Researcher: How does a binder cover exposed phenylalanines while also accommodating the charged side chains around them? That is the problem at this site on a DUF1476 domain-containing protein from Alphaproteobacteria.

The target is: MTTFNDREKGFEAKFSHDQDLQFRVRMRRNKLAGLWAAELLGLEGKAAQTYAKACCEADFEVPGDQDVIDKIRGDLTAKGIDRSDHLIQAELDRLMIVAKEEIAAEEG

The starting 78-residue minibinder is: SLERAIGFQILSDIASLAKAVVNSDLDSYEKLVDFGYLYQQASMYRKKFGGDPELKRRFSELMAKLKALVKENVPANN

A model of the two together, with the target as the first chain:
């Protein structure tokens, strides 16, 4: 059985810790953004967590924030909730700070 | 060549780590993040070794598998 410790050792031995950390921070930000949007959509509990994972999925392939912005804006619009790309980007920027703090606390 | 051998070793390393993640007891969010990171690494090396058609093809296949693994960790809402 592969343990969590064996996985971490493999990642650290083969790939840059900085690149791994930067990716984890970005995905944490996307999770937090998904939870923020889920609240606006009226999703709770497991549904909110599933939505947050879908936001992470939307953004992992291509550099930049446009894919996660497009998903959130589209989903809000479908529910009759207007949020501009500017407002969504502003929330992403705020949540990036939160994500960095959360990851840093977990490193410590 | 040495460069080609390095490319195949990197392919093997990413595949082994993906298998470790599949077999791990990590939750679906953590698995999604790990598979996504491995996808990004495979994409970077696909570009680096893009002058070798076999390596390019192998990295593309690995990327498709990793993308499918990401999707497996996001259940459909309907």
């Amino acid at each position: 059985m592969t343990t969590f410790n064996d996985r971490e050792k493999g990642f650290e031995a083969k790939f840059s810790h900085d690149q791994d950390l930067q990716f984890r921070v970005r995905m944490r930000r996307n999770k937090l953004a998904g939870l923020w949007a889920a609240e606006l959509l009226g999703l709770e509990g497991k549904a909110a967590q599933t939505y947050a994972k879908a936001c992470c999925e939307a953004d992992f392939e291509v550099p930049g924030d446009q894919d996660v912005i497009d998903k959130i804006r589209g989903d809000l619009t479908a529910k009759g909730i207007d949020r501009s790309d500017h407002l969504i980007q502003a929330e992403l920027d705020r949540l990036m700070i939160v994500a960095k703090e959360e990851i840093a606390a977990e490193e410590g | 060549s040495l460069e080609r051998a390095i490319g195949f070793q990197i392919l093997s390393d990413i595949a082994s780590l993906a298998k470790a993640v599949v077999n791990s007891d990590l939750d679906s969010y953590e698995k999604l993040v790990d598979f996504g990171y491995l996808y990004q690494q495979a994409s970077m090396y696909r570009k680096k070794f893009g002058g070798d058609p076999e390596l390019k093809r192998r990295f593309s296949e690995l990327m498709a598998k990793l993308k499918a693994l990401v999707k497996e960790n996001v259940p459909a809402n309907n």

Modeller: Every structure and binding effect here is computed, not measured. Each variant mutates the incumbent, the best binder so far, and replaces it only if predicted to be better.

Researcher: Should I prioritize p.Leu26Tyr, p.Val33Thr and p.Lys71Arg together?

Modeller: No, predicted binding falls sharply. Tyr26, in a binder loop, adds a hydrogen bond to target Arg7, and Arg71 on helix 3 gains a salt bridge to target Glu57. Thr33 on helix 2 keeps valine's neighbours, target Phe23, Arg24 and Met27, while binder Tyr39 loses its hydrogen bond to target Glu61. Burying threonine's hydroxyl may be costly, but no mutation is isolated.

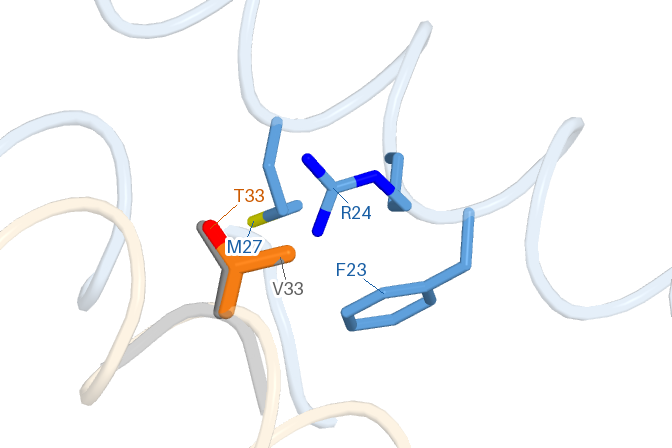
The p.Val33Thr site with target Phe23, Arg24 and Met27, showing the old side chain in gray, the new in orange and target residues in blue. Throughout, dashed lines are the polar contacts of just the one model drawn; the text follows the consensus of the predictions, so the two can differ.

Researcher: Suppose p.Tyr39Asp were present. Would the binder be poorer?

Modeller: Yes, far poorer in the prediction. Tyr39 on helix 2 lies against target Phe60 and hydrogen-bonds to target Glu61. With aspartate, the binder cannot be placed reliably. A short acid probably sacrifices the ring packing and repels the glutamate.

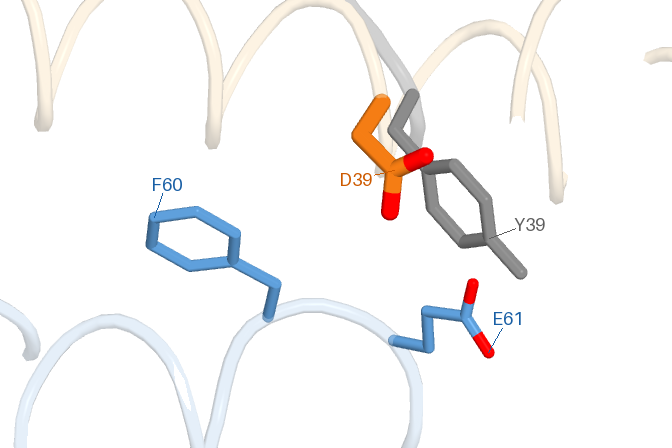
The p.Tyr39Asp site with target Phe60 and Glu61.

Researcher: Does combining p.Val21Ser, p.Ser28Phe and p.Lys67Glu enhance binding?

Modeller: No, it greatly reduces predicted binding. In the incumbent, Val21 touches target Phe11, Ser28 hydrogen-bonds to target Lys53, and Lys67 forms a salt bridge with target Glu61. The variant's placement is uncertain, though the charge reversal is one plausible liability.

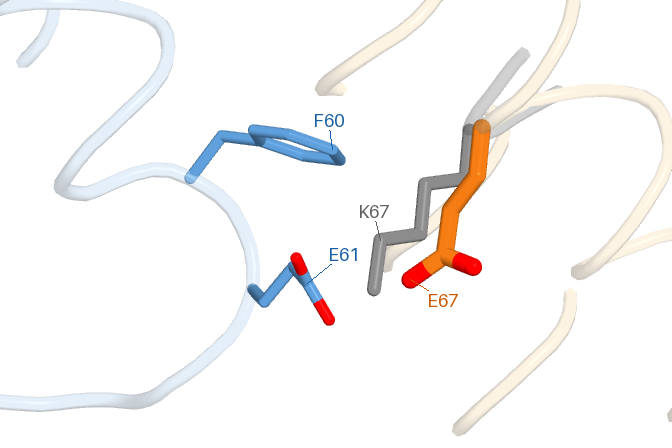
The p.Lys67Glu site with target Phe60 and Glu61, the variant overlaid on the earlier design's pose.

Researcher: Would p.Tyr37Phe count as affinity-maturing?

Modeller: Yes, predicted affinity improves, and this becomes the incumbent. The helix 2 ring still sits among target Phe11, Phe15, Gln19, Asp20 and Phe23, but loses its hydrogen bonds to the target backbone at Ser16 and Asp20. Perhaps those bonds do not repay the cost of stripping water from the hydroxyl.

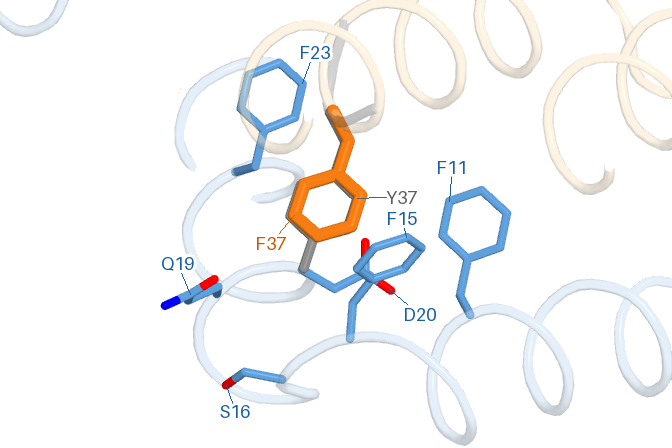
The p.Tyr37Phe site with target Phe11, Phe15, Ser16, Gln19, Asp20 and Phe23.

Researcher: How do you rate p.Val33Ile?

Modeller: Most likely harmful, as predicted binding is worse. Isoleucine meets the same target residues, Phe23, Arg24 and Met27, while binder Leu26 loses contact with target Phe4. The extra carbon may crowd an already filled space.

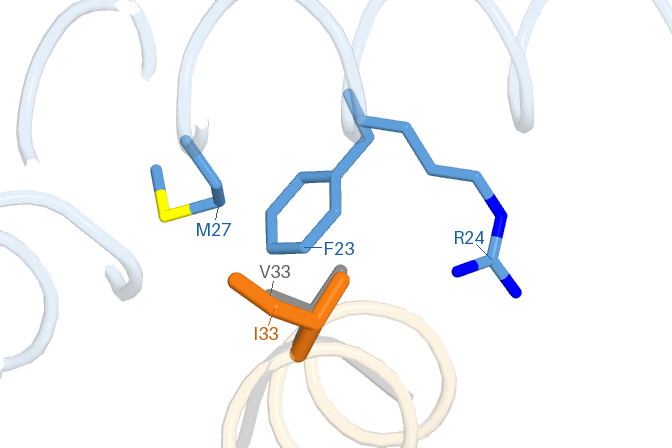
The p.Val33Ile site with target Phe23, Arg24 and Met27.

Researcher: Is p.Leu26Ile predicted to be the better binder?

Modeller: No, it is predicted comparable, so leucine stays. Isoleucine keeps the contact with target Arg7 and drops the one with target Phe4, suggesting that the latter contributes little.

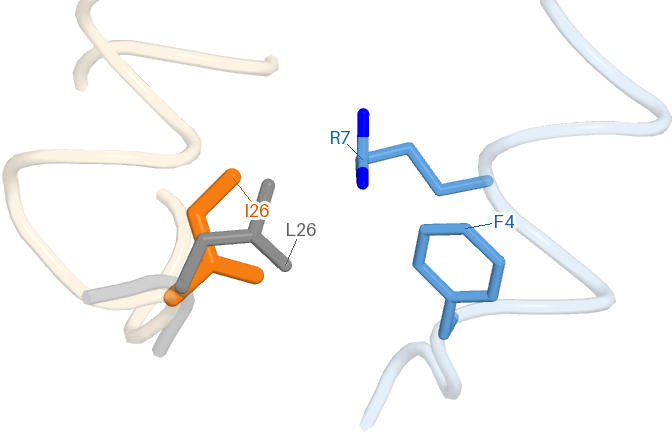
The p.Leu26Ile site with target Phe4 and Arg7.

Researcher: Does p.Asp13Gly with p.Asp25Tyr and p.Gln41Ala deserve priority?

Modeller: No, computed binding drops steeply, and no dependable complex emerges. The binder gives up Asp13's salt bridge to target Lys14 and Gln41's hydrogen bond to target Gln19, whereas its loop residue Asp25 only grazes the target's N-terminus. Glycine may also loosen helix 1, but these effects cannot be separated.

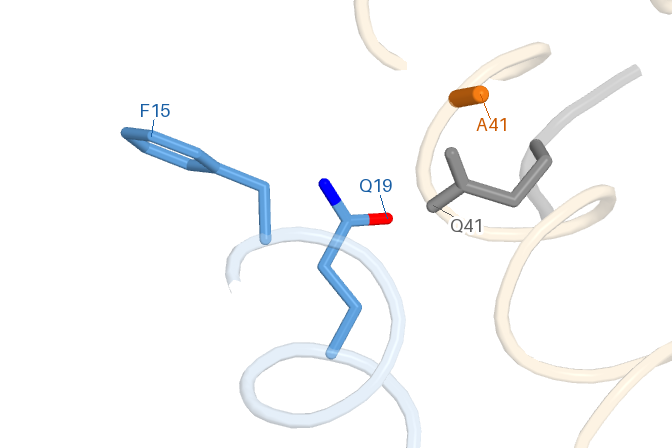
The p.Gln41Ala site with target Phe15 and Gln19.

Researcher: Suppose the binder carried p.Lys19Asp, p.Gly36Ala and p.Asn77Asp. Would it be poorer?

Modeller: No, it is predicted better, and all three carry forward. On helix 2, Gly36 scarcely reaches target Phe23 and Phe60, whereas Ala36 rests against both. Binder residue 19 has no lasting contact either way, and loop residue 77 now brushes target Lys46. The binder backbone at Asn73, Val74 and Pro75 also gains hydrogen bonds to target Lys53. The methyl plausibly fills a hydrophobic gap, though the charge changes could contribute.

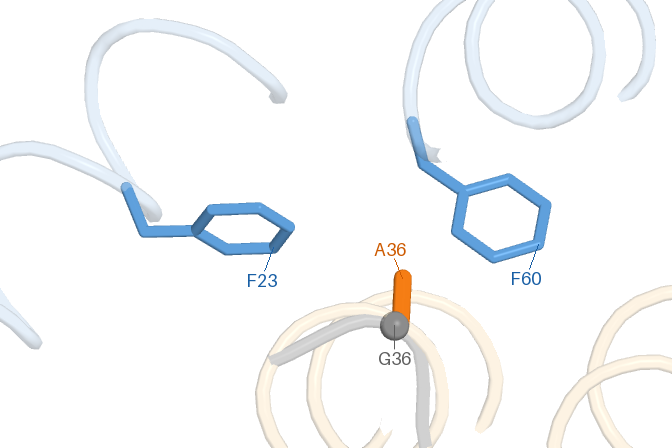
The p.Gly36Ala site with target Phe23 and Phe60.

Researcher: Do p.Phe37Leu, p.Val70Arg and p.Asn73Arg together enhance binding?

Modeller: No, modelled binding is much reduced, with no trustworthy arrangement to inspect. Leucine may underfill the aromatic pocket around binder Phe37. On helix 3, long arginines replace Val70, which meets target Glu57 and Phe60, and Asn73, beside positively charged target Lys53. Crowding or repulsion could follow.

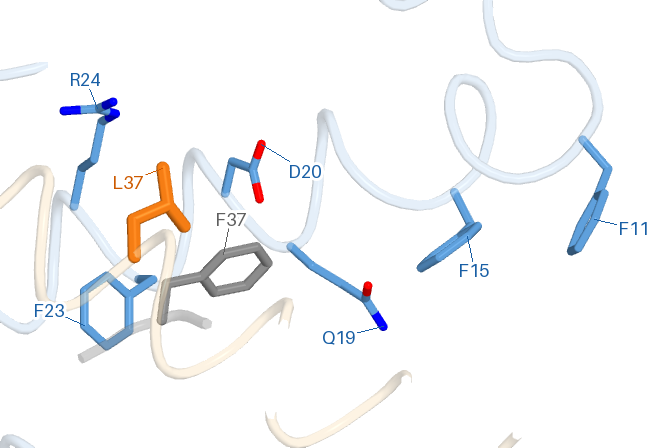
The p.Phe37Leu site with target Phe11, Phe15, Gln19, Asp20, Phe23 and Arg24.

Researcher: Would p.Leu17Trp with p.Val21Ile and p.Val33Ser mature affinity?

Modeller: No, predicted affinity erodes badly, and the new contacts are unresolved. On helix 1, Leu17 and Val21 both cover target Phe11, where larger residues might clash. Serine at binder position 33 would also offer less hydrophobic surface to target Phe23 and Met27.

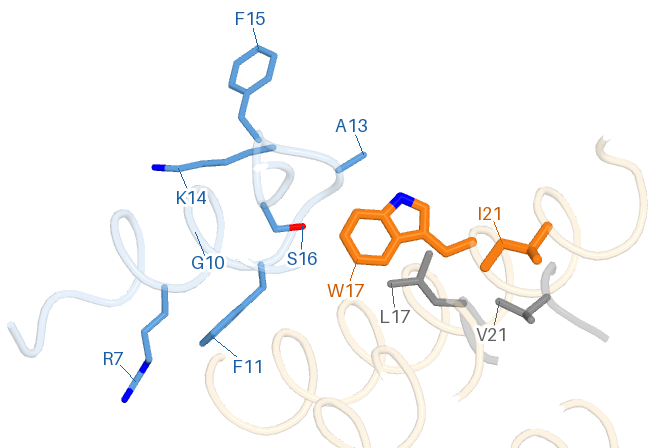
The p.Leu17Trp and p.Val21Ile sites with target residues including Phe11, Lys14 and Phe15.

Researcher: Rate the combination of p.Tyr29Phe, p.Tyr39Trp and p.Gly50Ala.

Modeller: Very harmful, by prediction. Binder Phe29 lacks the hydroxyl that bonds to target Arg28's backbone. Binder Trp39 still meets target Phe60 and Glu61 but loses tyrosine's hydrogen bond, and loop position 50 makes no steady contact in either form. Bonds to target Gln19 and Lys53 disappear elsewhere, so lost polar contacts may be responsible.

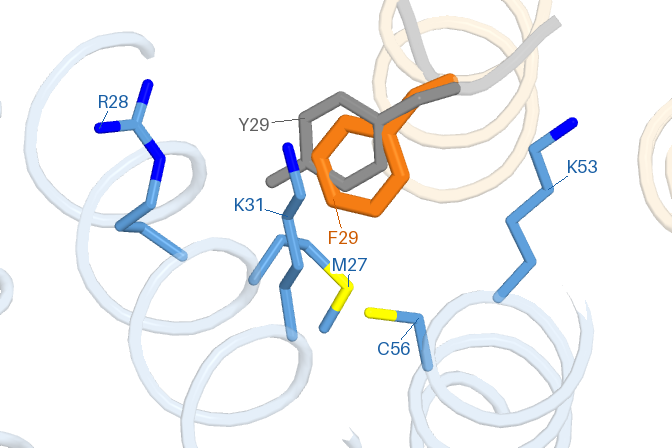
The p.Tyr29Phe site with target Met27, Arg28, Lys31, Lys53 and Cys56.

Researcher: Is a variant with p.Ala36Gly, p.Tyr39Arg and p.Lys71Arg predicted better?

Modeller: No, predicted far worse. Glycine gives up most of alanine's contact with target Phe23 and Phe60. Binder Arg39 leaves target Phe60 and forms a salt bridge with target Glu61, which loses its bridge to binder Lys67. Binder Arg71 finds no steady partner. Exchanging salt bridges apparently cannot offset the lost packing.

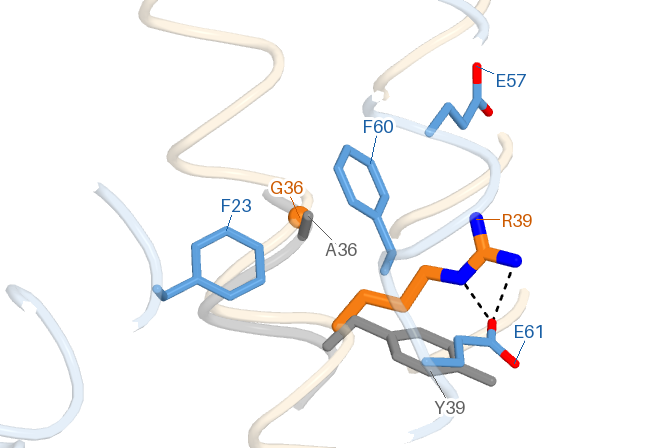
The p.Tyr39Arg and p.Ala36Gly sites with target Phe23, Glu57, Phe60 and Glu61.

Researcher: Should I prioritize p.Leu17Glu?

Modeller: There is no particular reason to, since predicted binding is about unchanged, and leucine stays. Glutamate abandons leucine's contacts with target Phe11, Lys14 and Phe15, and binder Asp13 loses its salt bridge. The contacts do not explain this tolerance.

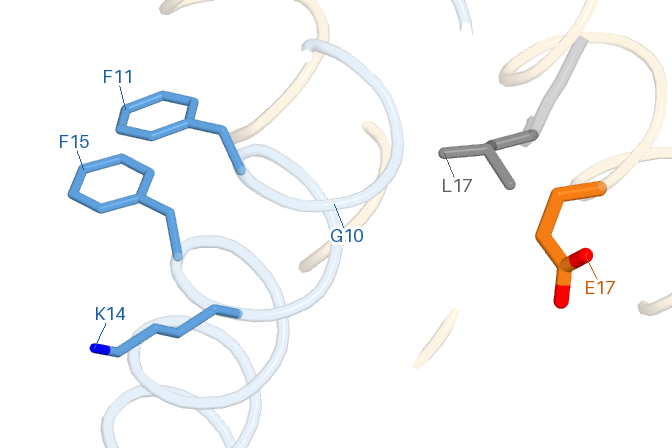
The p.Leu17Glu site with target Gly10, Phe11, Lys14 and Phe15.

Researcher: With p.Asp13Pro, p.Gln41His and p.Val74Phe present, would the binder be poorer?

Modeller: Yes, it is expected to be much poorer. Proline removes the salt bridge to target Lys14 and may distort helix 1. Histidine still touches target Phe15 but loses the bond to target Gln19. Binder Val74 nestles against target Lys53, Ala54 and Glu57, whereas phenylalanine makes no stable contact, perhaps being too bulky.

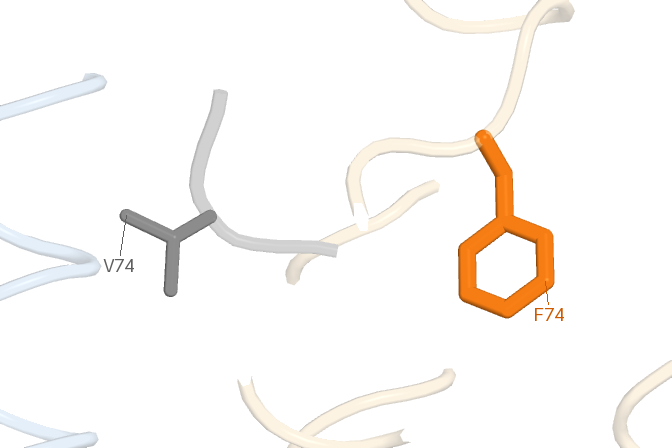
The p.Val74Phe site, with the old binder overlaid on the new pose and no target residue close enough to draw.

Researcher: Does p.Leu32Gln enhance binding?

Modeller: No, it sharply reduces predicted binding and leaves the binder's position uncertain. Leu32 on helix 2 leans against target Lys53. Lysine has a long hydrocarbon stem, which probably suits leucine better than a polar amide.

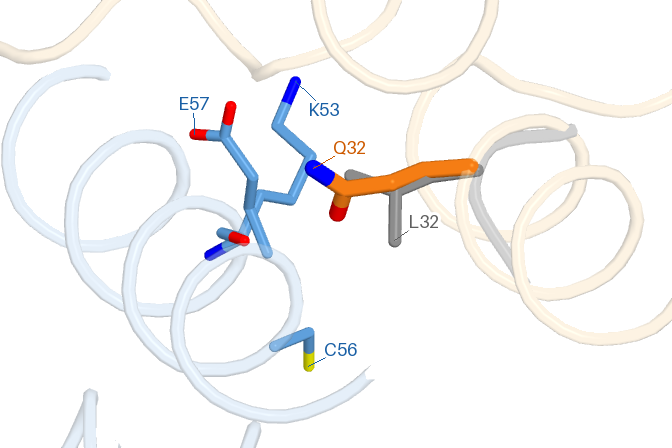
The p.Leu32Gln site with target Lys53, Cys56 and Glu57, the variant overlaid on the earlier design's pose.

Researcher: Would p.Leu26Ile, p.Leu38Ala and p.Val74Ala together be affinity-maturing?

Modeller: No, computed affinity erodes severely. Binder Ile26 retains target Arg7, but Ala38 loses leucine's contacts with target Phe11 and Phe15, and binder Ala74 only skims target Lys53. Since p.Leu26Ile alone is about neutral in an earlier incumbent, the two truncations are the likelier causes.

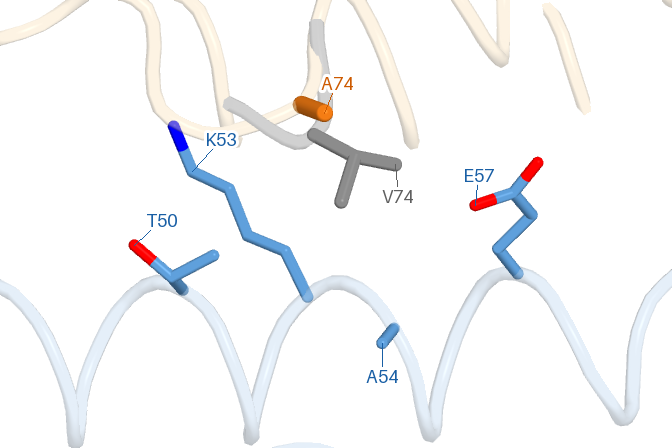
The p.Val74Ala site with target Thr50, Lys53, Ala54 and Glu57.

Researcher: Which design is best overall?

Modeller: The incumbent carrying p.Lys19Asp, p.Gly36Ala, p.Tyr37Phe and p.Asn77Asp. It is predicted to bind far better than the start, with a confidently modelled interface.

Its sequence is: SLERAIGFQILSDIASLADAVVNSDLDSYEKLVDFAFLYQQASMYRKKFGGDPELKRRFSELMAKLKALVKENVPADN

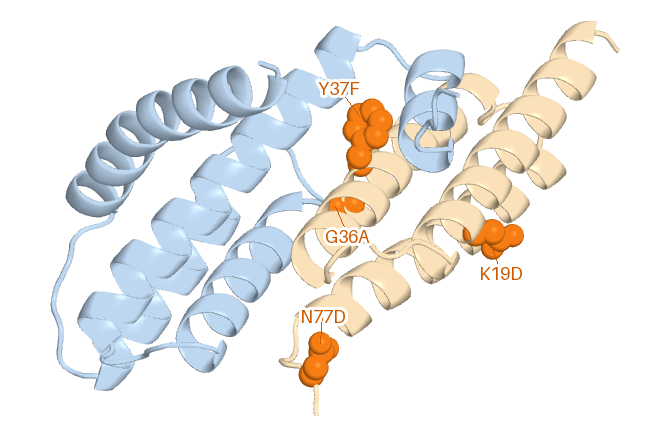
The final complex, with the target pale blue, the binder pale orange and side chains that differ from the start as orange spheres.

Researcher: What does this target want from a binder?

Modeller: The predictions favor a closely fitted hydrophobic face on helix 2. Single mutations support phenylalanine over tyrosine at binder position 37, valine over isoleucine at 33, leucine over glutamine at 32, and tyrosine over aspartate at 39. Combined mutations suggest, less firmly, keeping binder Ala36, Leu38, Val70 and Val74 for packing, and Tyr29, Gln41 and Lys67 for polar bonds. Binder positions 17 and 26 each tolerate a substitution. The predictions discourage acids facing target Glu61, added bulk in snug spaces, and smaller or more polar residues on the hydrophobic face of helix 2.